# Reshaping a nanobody against peptidyl-prolyl cis-trans isomerase C

Our target is peptidyl-prolyl cis-trans isomerase C: MAKGKSKTGKVRASHILVEKHSQALDLIRRVQEGEDFGALAREHSSCSSAKKGGDLGYFSRGQMVKEFERAAYDLSVGAITTNPVKTQFGYHIIKRTG

Our starting nanobody, numbered sequentially along its chain: EVQLLESGGGEVQPGGSLRLSCAASGFTISTYYMSWYRQAPGKQREWVSVITRGGTTAYAESVKGRFTISRDNAKNTLYLQMSSLRAEDTAVYYCVRVESGFPSVDSSDDDYWGQGTLVTVKP

Co-folded model of the target and the binder:
Amino acid sequence: MAKGKSKTGKVRASHILVEKHSQALDLIRRVQEGEDFGALAREHSSCSSAKKGGDLGYFSRGQMVKEFERAAYDLSVGAITTNPVKTQFGYHIIKRTG
Amino acid sequence: EVQLLESGGGEVQPGGSLRLSCAASGFTISTYYMSWYRQAPGKQREWVSVITRGGTTAYAESVKGRFTISRDNAKNTLYLQMSSLRAEDTAVYYCVRVESGFPSVDSSDDDYWGQGTLVTVKP
Repeated sequence: MAKGKSKTGKVRASHILVEKHSQALDLIRRVQEGEDFGALAREHSSCSSAKKGGDLGYFSRGQMVKEFERAAYDLSVGAITTNPVKTQFGYHIIKRTG
Repeated sequence: EVQLLESGGGEVQPGGSLRLSCAASGFTISTYYMSWYRQAPGKQREWVSVITRGGTTAYAESVKGRFTISRDNAKNTLYLQMSSLRAEDTAVYYCVRVESGFPSVDSSDDDYWGQGTLVTVKP
């Protein structure tokens, strides 16, 4: 067990942000077919996190916009969203990494 | 060098209409997501609307059907057409160039903001 640090209630996730639903569906399919999520984020994501392969780091409830939070917390570690997640920023593909 | 200058605010009766403008300089507005936010006295900033680079729009539930975001690329100007105004729409309205796309509730702190224009809907 990690000593002196708590990650209780926290999630780590990466995402790819795109403008169109069809782009997001295509990217989901490509990740499911084995393309590297980080590489796709660097190439396609409109978010500044693209330069870090889409990594958003750890966050707690209340820190992300509601639809993003719900989707991220519902994922198992290692899984991605199978449908695009819509927020005020566009369409997200979310991968939970921790 | 980046500047966003809002105008068109003022006092209006309930049910009235206003069109806000945001003149942008130092960049081309069609190459960024552009947003409107508002802040009522004593409240946190609230997202209102966005237009994507490709022109797709989205709205907060509280304004859907009453507000329309648009842009004129030739004038490098963003607009918010507000109709059916209510007292709860009273706020300073801000034009925002979206920078990060980071999906946090506070990601707007890293965006470029105008100085705001006051909309007052009389009770």

Every structure and binding effect here is computed, and none has been tested experimentally.

## The CDR3 tip and the target's Glu19

We begin with Phe102Asp and Ser104Gly in the binder's CDR3. Phe102 rests against target Leu56 and Met64, while Ser104 grazes target Gln63, Met64, Val65 and Phe89. With these swaps, the binder is predicted to bind less tightly. No reliable pose emerges, perhaps because aspartate suits that greasy patch poorly. The starting design remains our template, the best design so far, which changes only when a variant beats it.

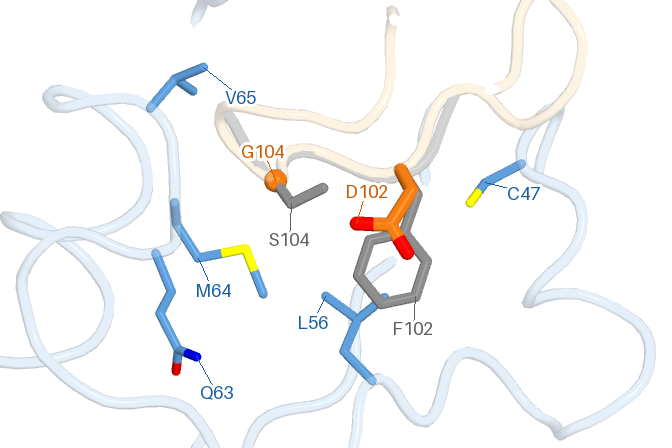
Phe102Asp and Ser104Gly near target Leu56 and Met64, with old side chains gray, new ones orange and target residues blue. Each close-up shows one of several predicted models, with close polar atoms joined by dashes; a bond that most other predictions lack is treated as absent in the text.

Next come Tyr33Arg and Pro103Ser. Tyr33, in CDR1, leans on target Glu19. Pro103 sits in a target pocket of His15, Leu56, Met64, Phe68, Phe89 and His92, and shares a backbone hydrogen bond with target Val65. In this variant, the modeled interaction is weakened, and the binder's placement is uncertain. Serine may be too small and polar for that largely hydrophobic pocket.

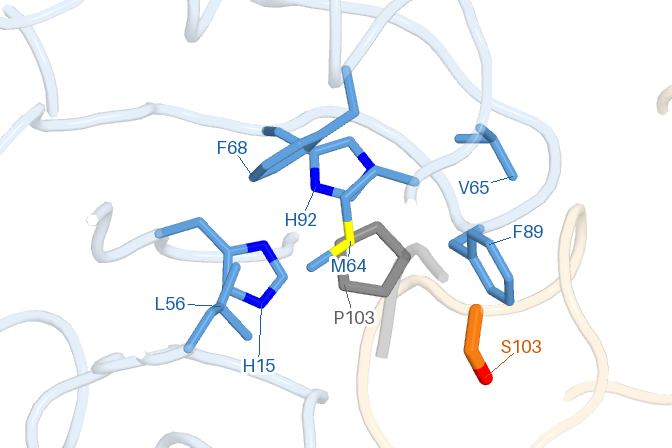
Pro103Ser, overlaid on the template's pose, near target Met64 and Phe68.

Now take Pro103Met in the same pocket, with Gly54Thr in CDR2, where glycine's backbone hydrogen-bonds to target Glu19. The pair is predicted to impair binding and gives no dependable structure. Methionine is hydrophobic, so proline's compact, rigid ring may matter too, although the threonine could be responsible.

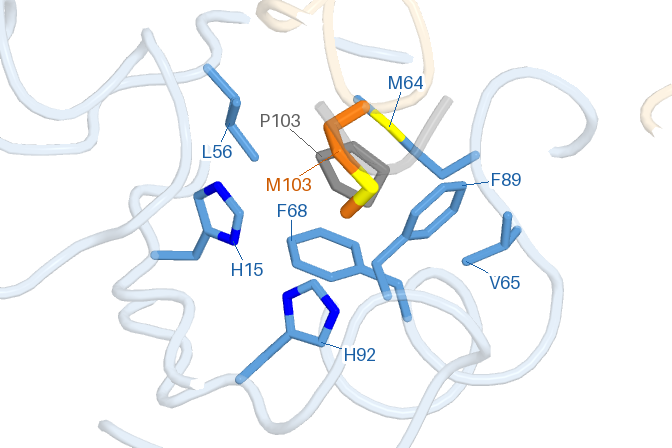
Pro103Met among target His15, Met64 and Phe68.

Within CDR2, Val50Ile changes a residue that brushes target Gln88, and Gly54Tyr replaces that same glycine. With both, the binder is expected to hold less tightly. We have no trustworthy contacts to read, but a bulky ring might disturb the loop beside target Glu19.

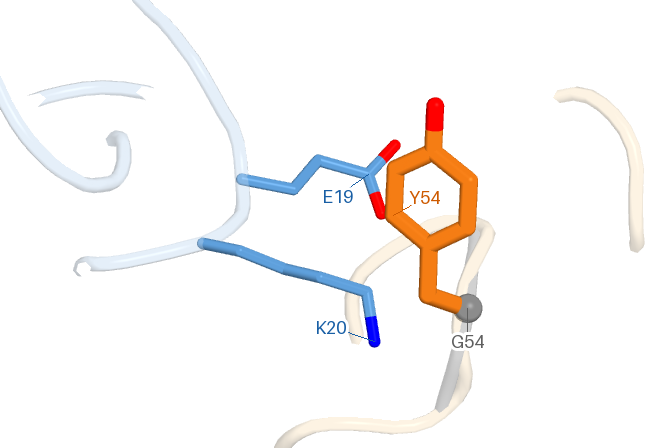
Gly54Tyr, overlaid on the template's pose, beside target Glu19 and Lys20.

Consider Arg53His with Ser104Gln. In CDR2, Arg53 forms a salt bridge with target Glu19 and a hydrogen bond with target Ser46; Ser104 only skims the surface. Here the predicted interaction is weakened, with no settled pose. Histidine, shorter and mostly neutral, probably cannot match arginine's reach.

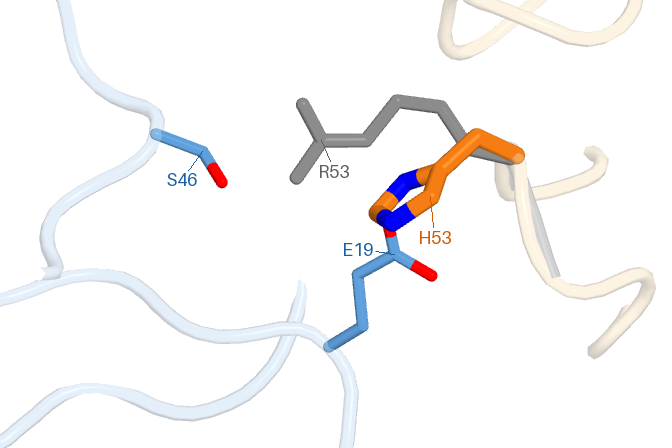
Arg53His, overlaid on the template's pose, near target Glu19 and Ser46.

## The flanks of CDR2 and CDR3

We turn to Ala58Asn and Phe102Leu. Ala58, in CDR2, has no steady partner, and Phe102 lies on target Leu56 and Met64. Together these swaps are predicted to improve binding greatly, and this variant becomes the template.

Leu102 now rests on target Cys47, while Asn58 grazes target Lys86, Thr87 and Gln88. Binder Tyr33 and Tyr37 gain hydrogen bonds to target Ser46 and Gln88, respectively. Binder Arg53 loses its salt bridge but settles against target Ser46, and Pro103 leaves target Phe89. The smaller leucine may let the whole binder reseat, though we cannot credit either swap alone.

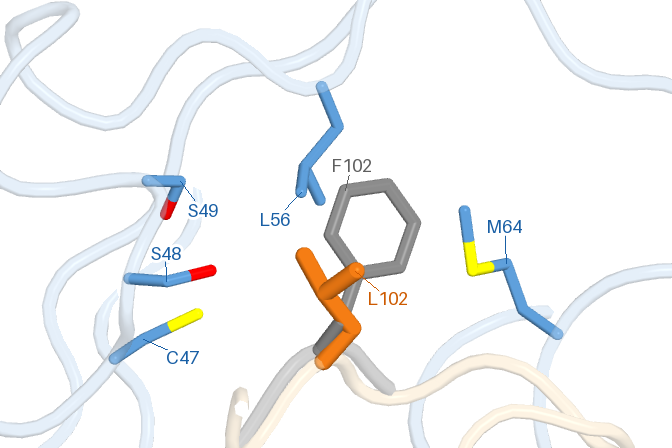
Phe102Leu near target Cys47, Leu56 and Met64.

On this template, Leu102Phe replaces the leucine touching target Cys47, and Ser104Leu enlarges the serine skimming target Gln63 through Val65. With these swaps, predicted binding is far looser and the pose unresolved. That fits a preference for leucine at 102, but the starting design accommodates phenylalanine, so Leu104 may contribute.

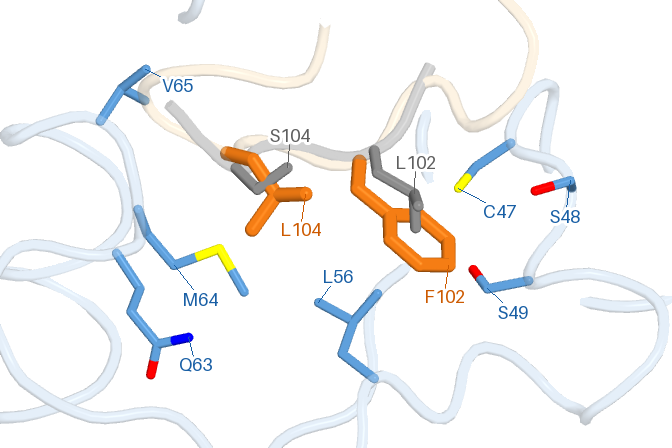
Leu102Phe and Ser104Leu near target Cys47 and Met64.

Gly54Gln and Val98Ile alter the glycine bonded to target Glu19 and a CDR3 valine lying against target Phe89. In this variant, the computed interaction is weakened. Ile98 keeps its partner, but Gln54 touches target Glu19 without the backbone hydrogen bond, and binder Arg53 stops packing against target Ser46. Glycine's flexibility probably helps position this loop.

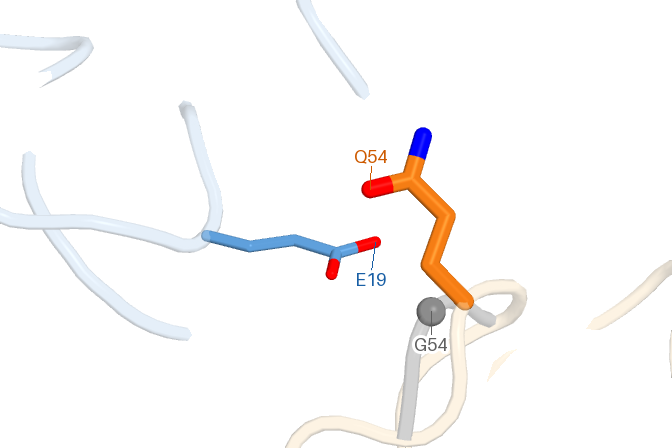
Gly54Gln beside target Glu19.

Now we pair Tyr33Gly with Ser104Arg. Tyr33 hydrogen-bonds to target Ser46 and lies against both it and target Phe89; Ser104 makes only glancing contact. These swaps are predicted to impair binding severely. Arg104 reaches target Met64 and Pro103 regains target Phe89, but Gly33 holds nothing steadily and binder Arg53 lets go of target Ser46. Losing the ring likely costs more than the new packing returns.

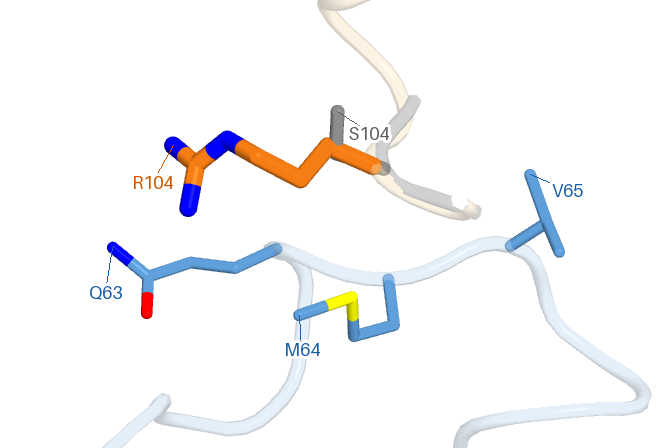
Ser104Arg beside target Gln63, Met64 and Val65.

Val50Gln and Asn58Thr both change residues that lightly touch target Gln88. With them, the binder is expected to bind much less tightly. Thr58 gains a hydrogen bond to that glutamine's backbone, while Gln50 remains marginal. Binder Tyr33 and Val98 both lose target Phe89, and Arg53 loses its packing on target Ser46, suggesting that the new bond cannot repay the lost packing.

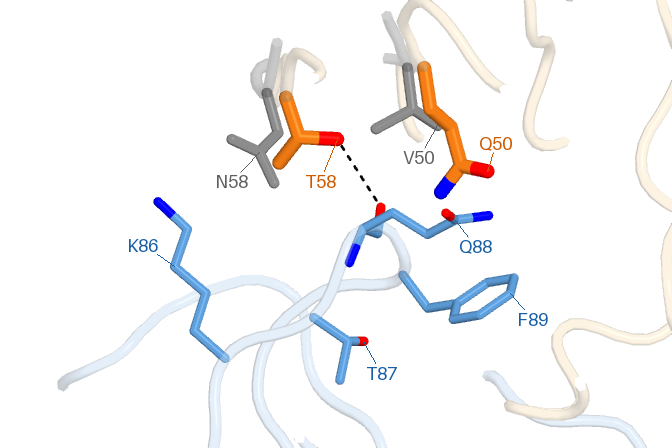
Asn58Thr and Val50Gln near target Gln88 and Phe89.

Asn58Thr appears again with Ser104Tyr, so both swaps replace lightly engaged residues. In this variant, the modeled interaction is greatly weakened. Thr58 makes the same bond, Tyr104 meets target Met64, and binder Tyr33 and Leu102 reach target Leu17. Tyr33 switches its hydrogen bond from target Ser46 to the backbone of target Phe89, while binder Tyr37 and Val98 lose their partners. The added contacts seem to displace more useful ones.

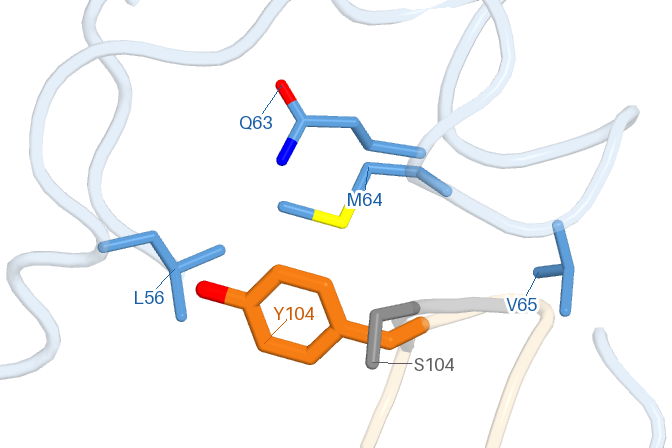
Ser104Tyr near target Gln63, Met64 and Val65.

## CDR3 and its backbone contacts

Take Ser100Lys with Ser104Gly. Ser100 bonds backbone to backbone with target Ser48, while Ser104 brushes the pocket's edge. The pair is predicted to impair binding sharply, leaving no reliable pose. Lysine might crowd the target's helix, or glycine might loosen CDR3.

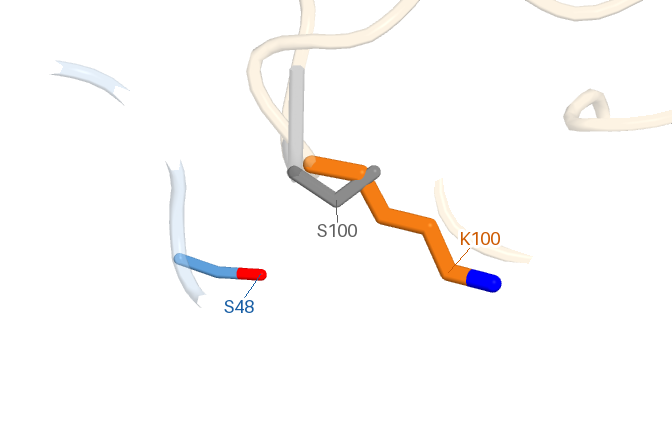
Ser100Lys, overlaid on the template's pose, beside target Ser48.

Arg53Glu and Pro103Trp replace the arginine holding target Ser46 and the proline in the pocket. With these swaps, computed binding is far weaker and the placement uncertain. Plausibly, glutamate repels target Glu19 and tryptophan overfills the pocket.

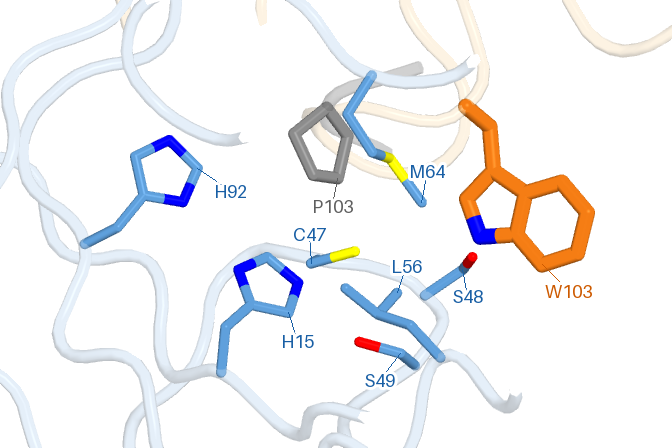
Pro103Trp, overlaid on the template's pose, among target His15, Leu56 and Met64.

Pro103Asn and Ser104Phe change that proline and its lightly touching neighbor. Here the predicted interaction is much weakened, and no convincing complex forms. Burying a polar amide among hydrophobic side chains is probably costly.

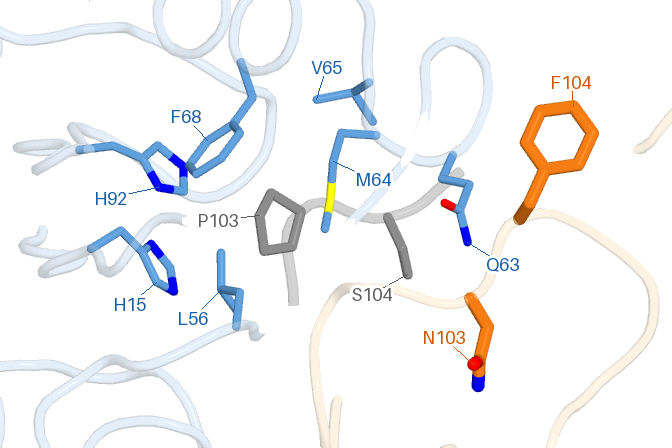
Pro103Asn and Ser104Phe, overlaid on the template's pose, near target Met64 and Phe68.

## Around the target's Glu19 and the pocket

Back in CDR2, we have Thr56Tyr and Asn58Tyr. Thr56 just reaches target Glu19 and Lys20, and Asn58 grazes target Lys86 through Gln88. These swaps are predicted to improve binding, and both enter the template.

Tyr56 lies against target Glu19 and Lys20. Tyr58 packs against target Lys86, Gly90 and Tyr91 and hydrogen-bonds to the backbone of target Glu19, a residue that binder Arg53 now bonds through its own backbone. The rings likely fill gaps that shorter side chains leave open, though their separate contributions are unknown.

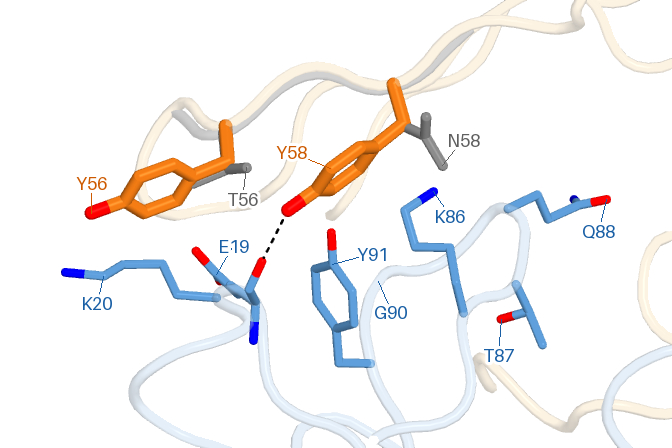
Thr56Tyr and Asn58Tyr near target Glu19, Lys20, Lys86 and Tyr91.

Next are Tyr33Glu and Ser107Asn. Tyr33 now touches target Glu19, Ser46 and Phe89, and Ser107, in CDR3, brushes that same phenylalanine. With this pair, the binder is predicted to hold far less tightly, without a clear pose. Trading an aromatic ring for a negative charge near target Glu19 is a plausible cause.

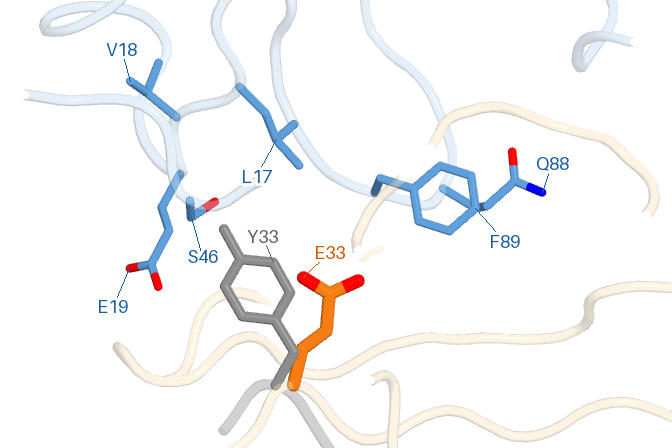
Tyr33Glu near target Glu19, Ser46 and Phe89.

Tyr58Asp and Ser100Gly change the ring lying on target Lys86, Gly90 and Tyr91 and the serine bonded to target Ser48. In this variant, the computed interaction is greatly weakened and the geometry unreliable. Aspartate presumably cannot span the tyrosine's contacts, and glycine may slacken CDR3.

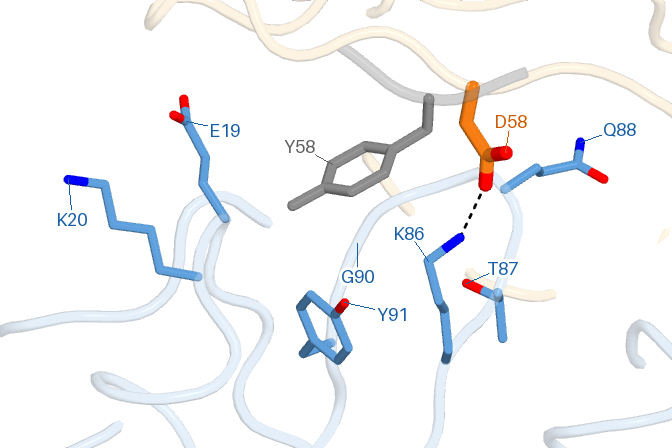
Tyr58Asp near target Glu19, Lys86 and Tyr91.

Arg53Leu and Pro103Tyr replace the arginine engaging target Glu19 and Ser46 and the pocket's proline. They are predicted to impair binding heavily, and no dependable pose results. Leucine has no hydrogen-bonding side chain, and tyrosine may be too large for the pocket.

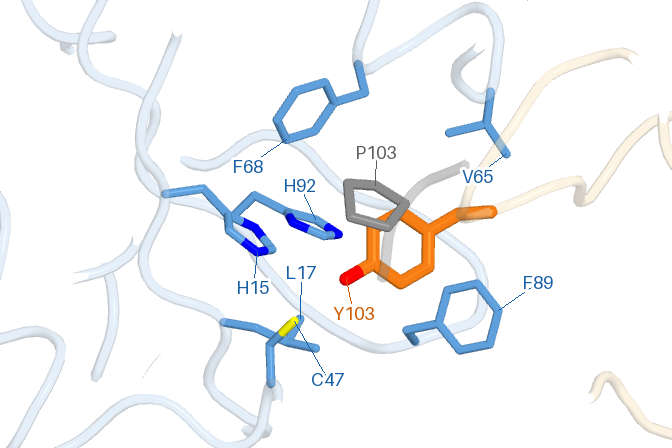
Pro103Tyr among target His15, Phe68 and His92.

## What this target wants

Our best design carries Thr56Tyr, Ala58Tyr and Phe102Leu, and is predicted to bind far better than the start, with a confidently modeled interface: EVQLLESGGGEVQPGGSLRLSCAASGFTISTYYMSWYRQAPGKQREWVSVITRGGYTYYAESVKGRFTISRDNAKNTLYLQMSSLRAEDTAVYYCVRVESGLPSVDSSDDDYWGQGTLVTVKP

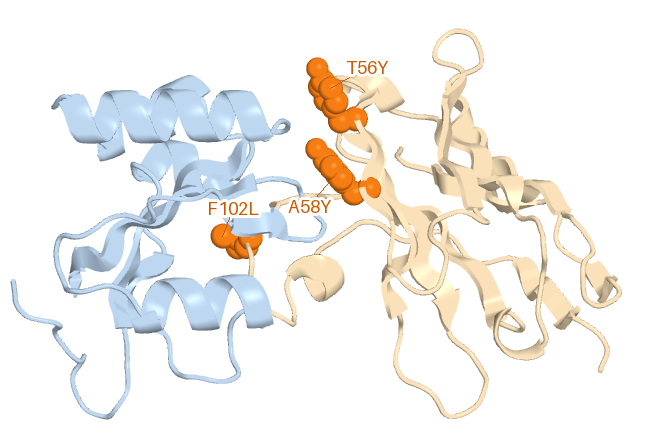
The final complex, with the target pale blue, the binder pale orange and side chains that differ from the start as orange spheres.

The predictions favor proline at binder position 103, tucked among target His15, Leu56, Met64 and Phe68, with binder Ser100, Pro103 and Val105 bonding to the target's backbone. Beside it, they favor leucine at 102 and a small serine at 104. Binder Tyr33 and Val98 cover target Phe89, while framework Tyr37 and Trp47 hold target Gln88. In CDR2, they favor a long hydrogen-bond donor at 53, glycine at 54 and tyrosines at 56 and 58, which join Thr52 around target Glu19.

Because every swap comes paired, these individual preferences remain inferences. Still, the models argue against replacing the proline, adding bulk at 54 or 104, putting acidic residues near target Glu19, or gaining a hydrogen bond at the expense of established packing.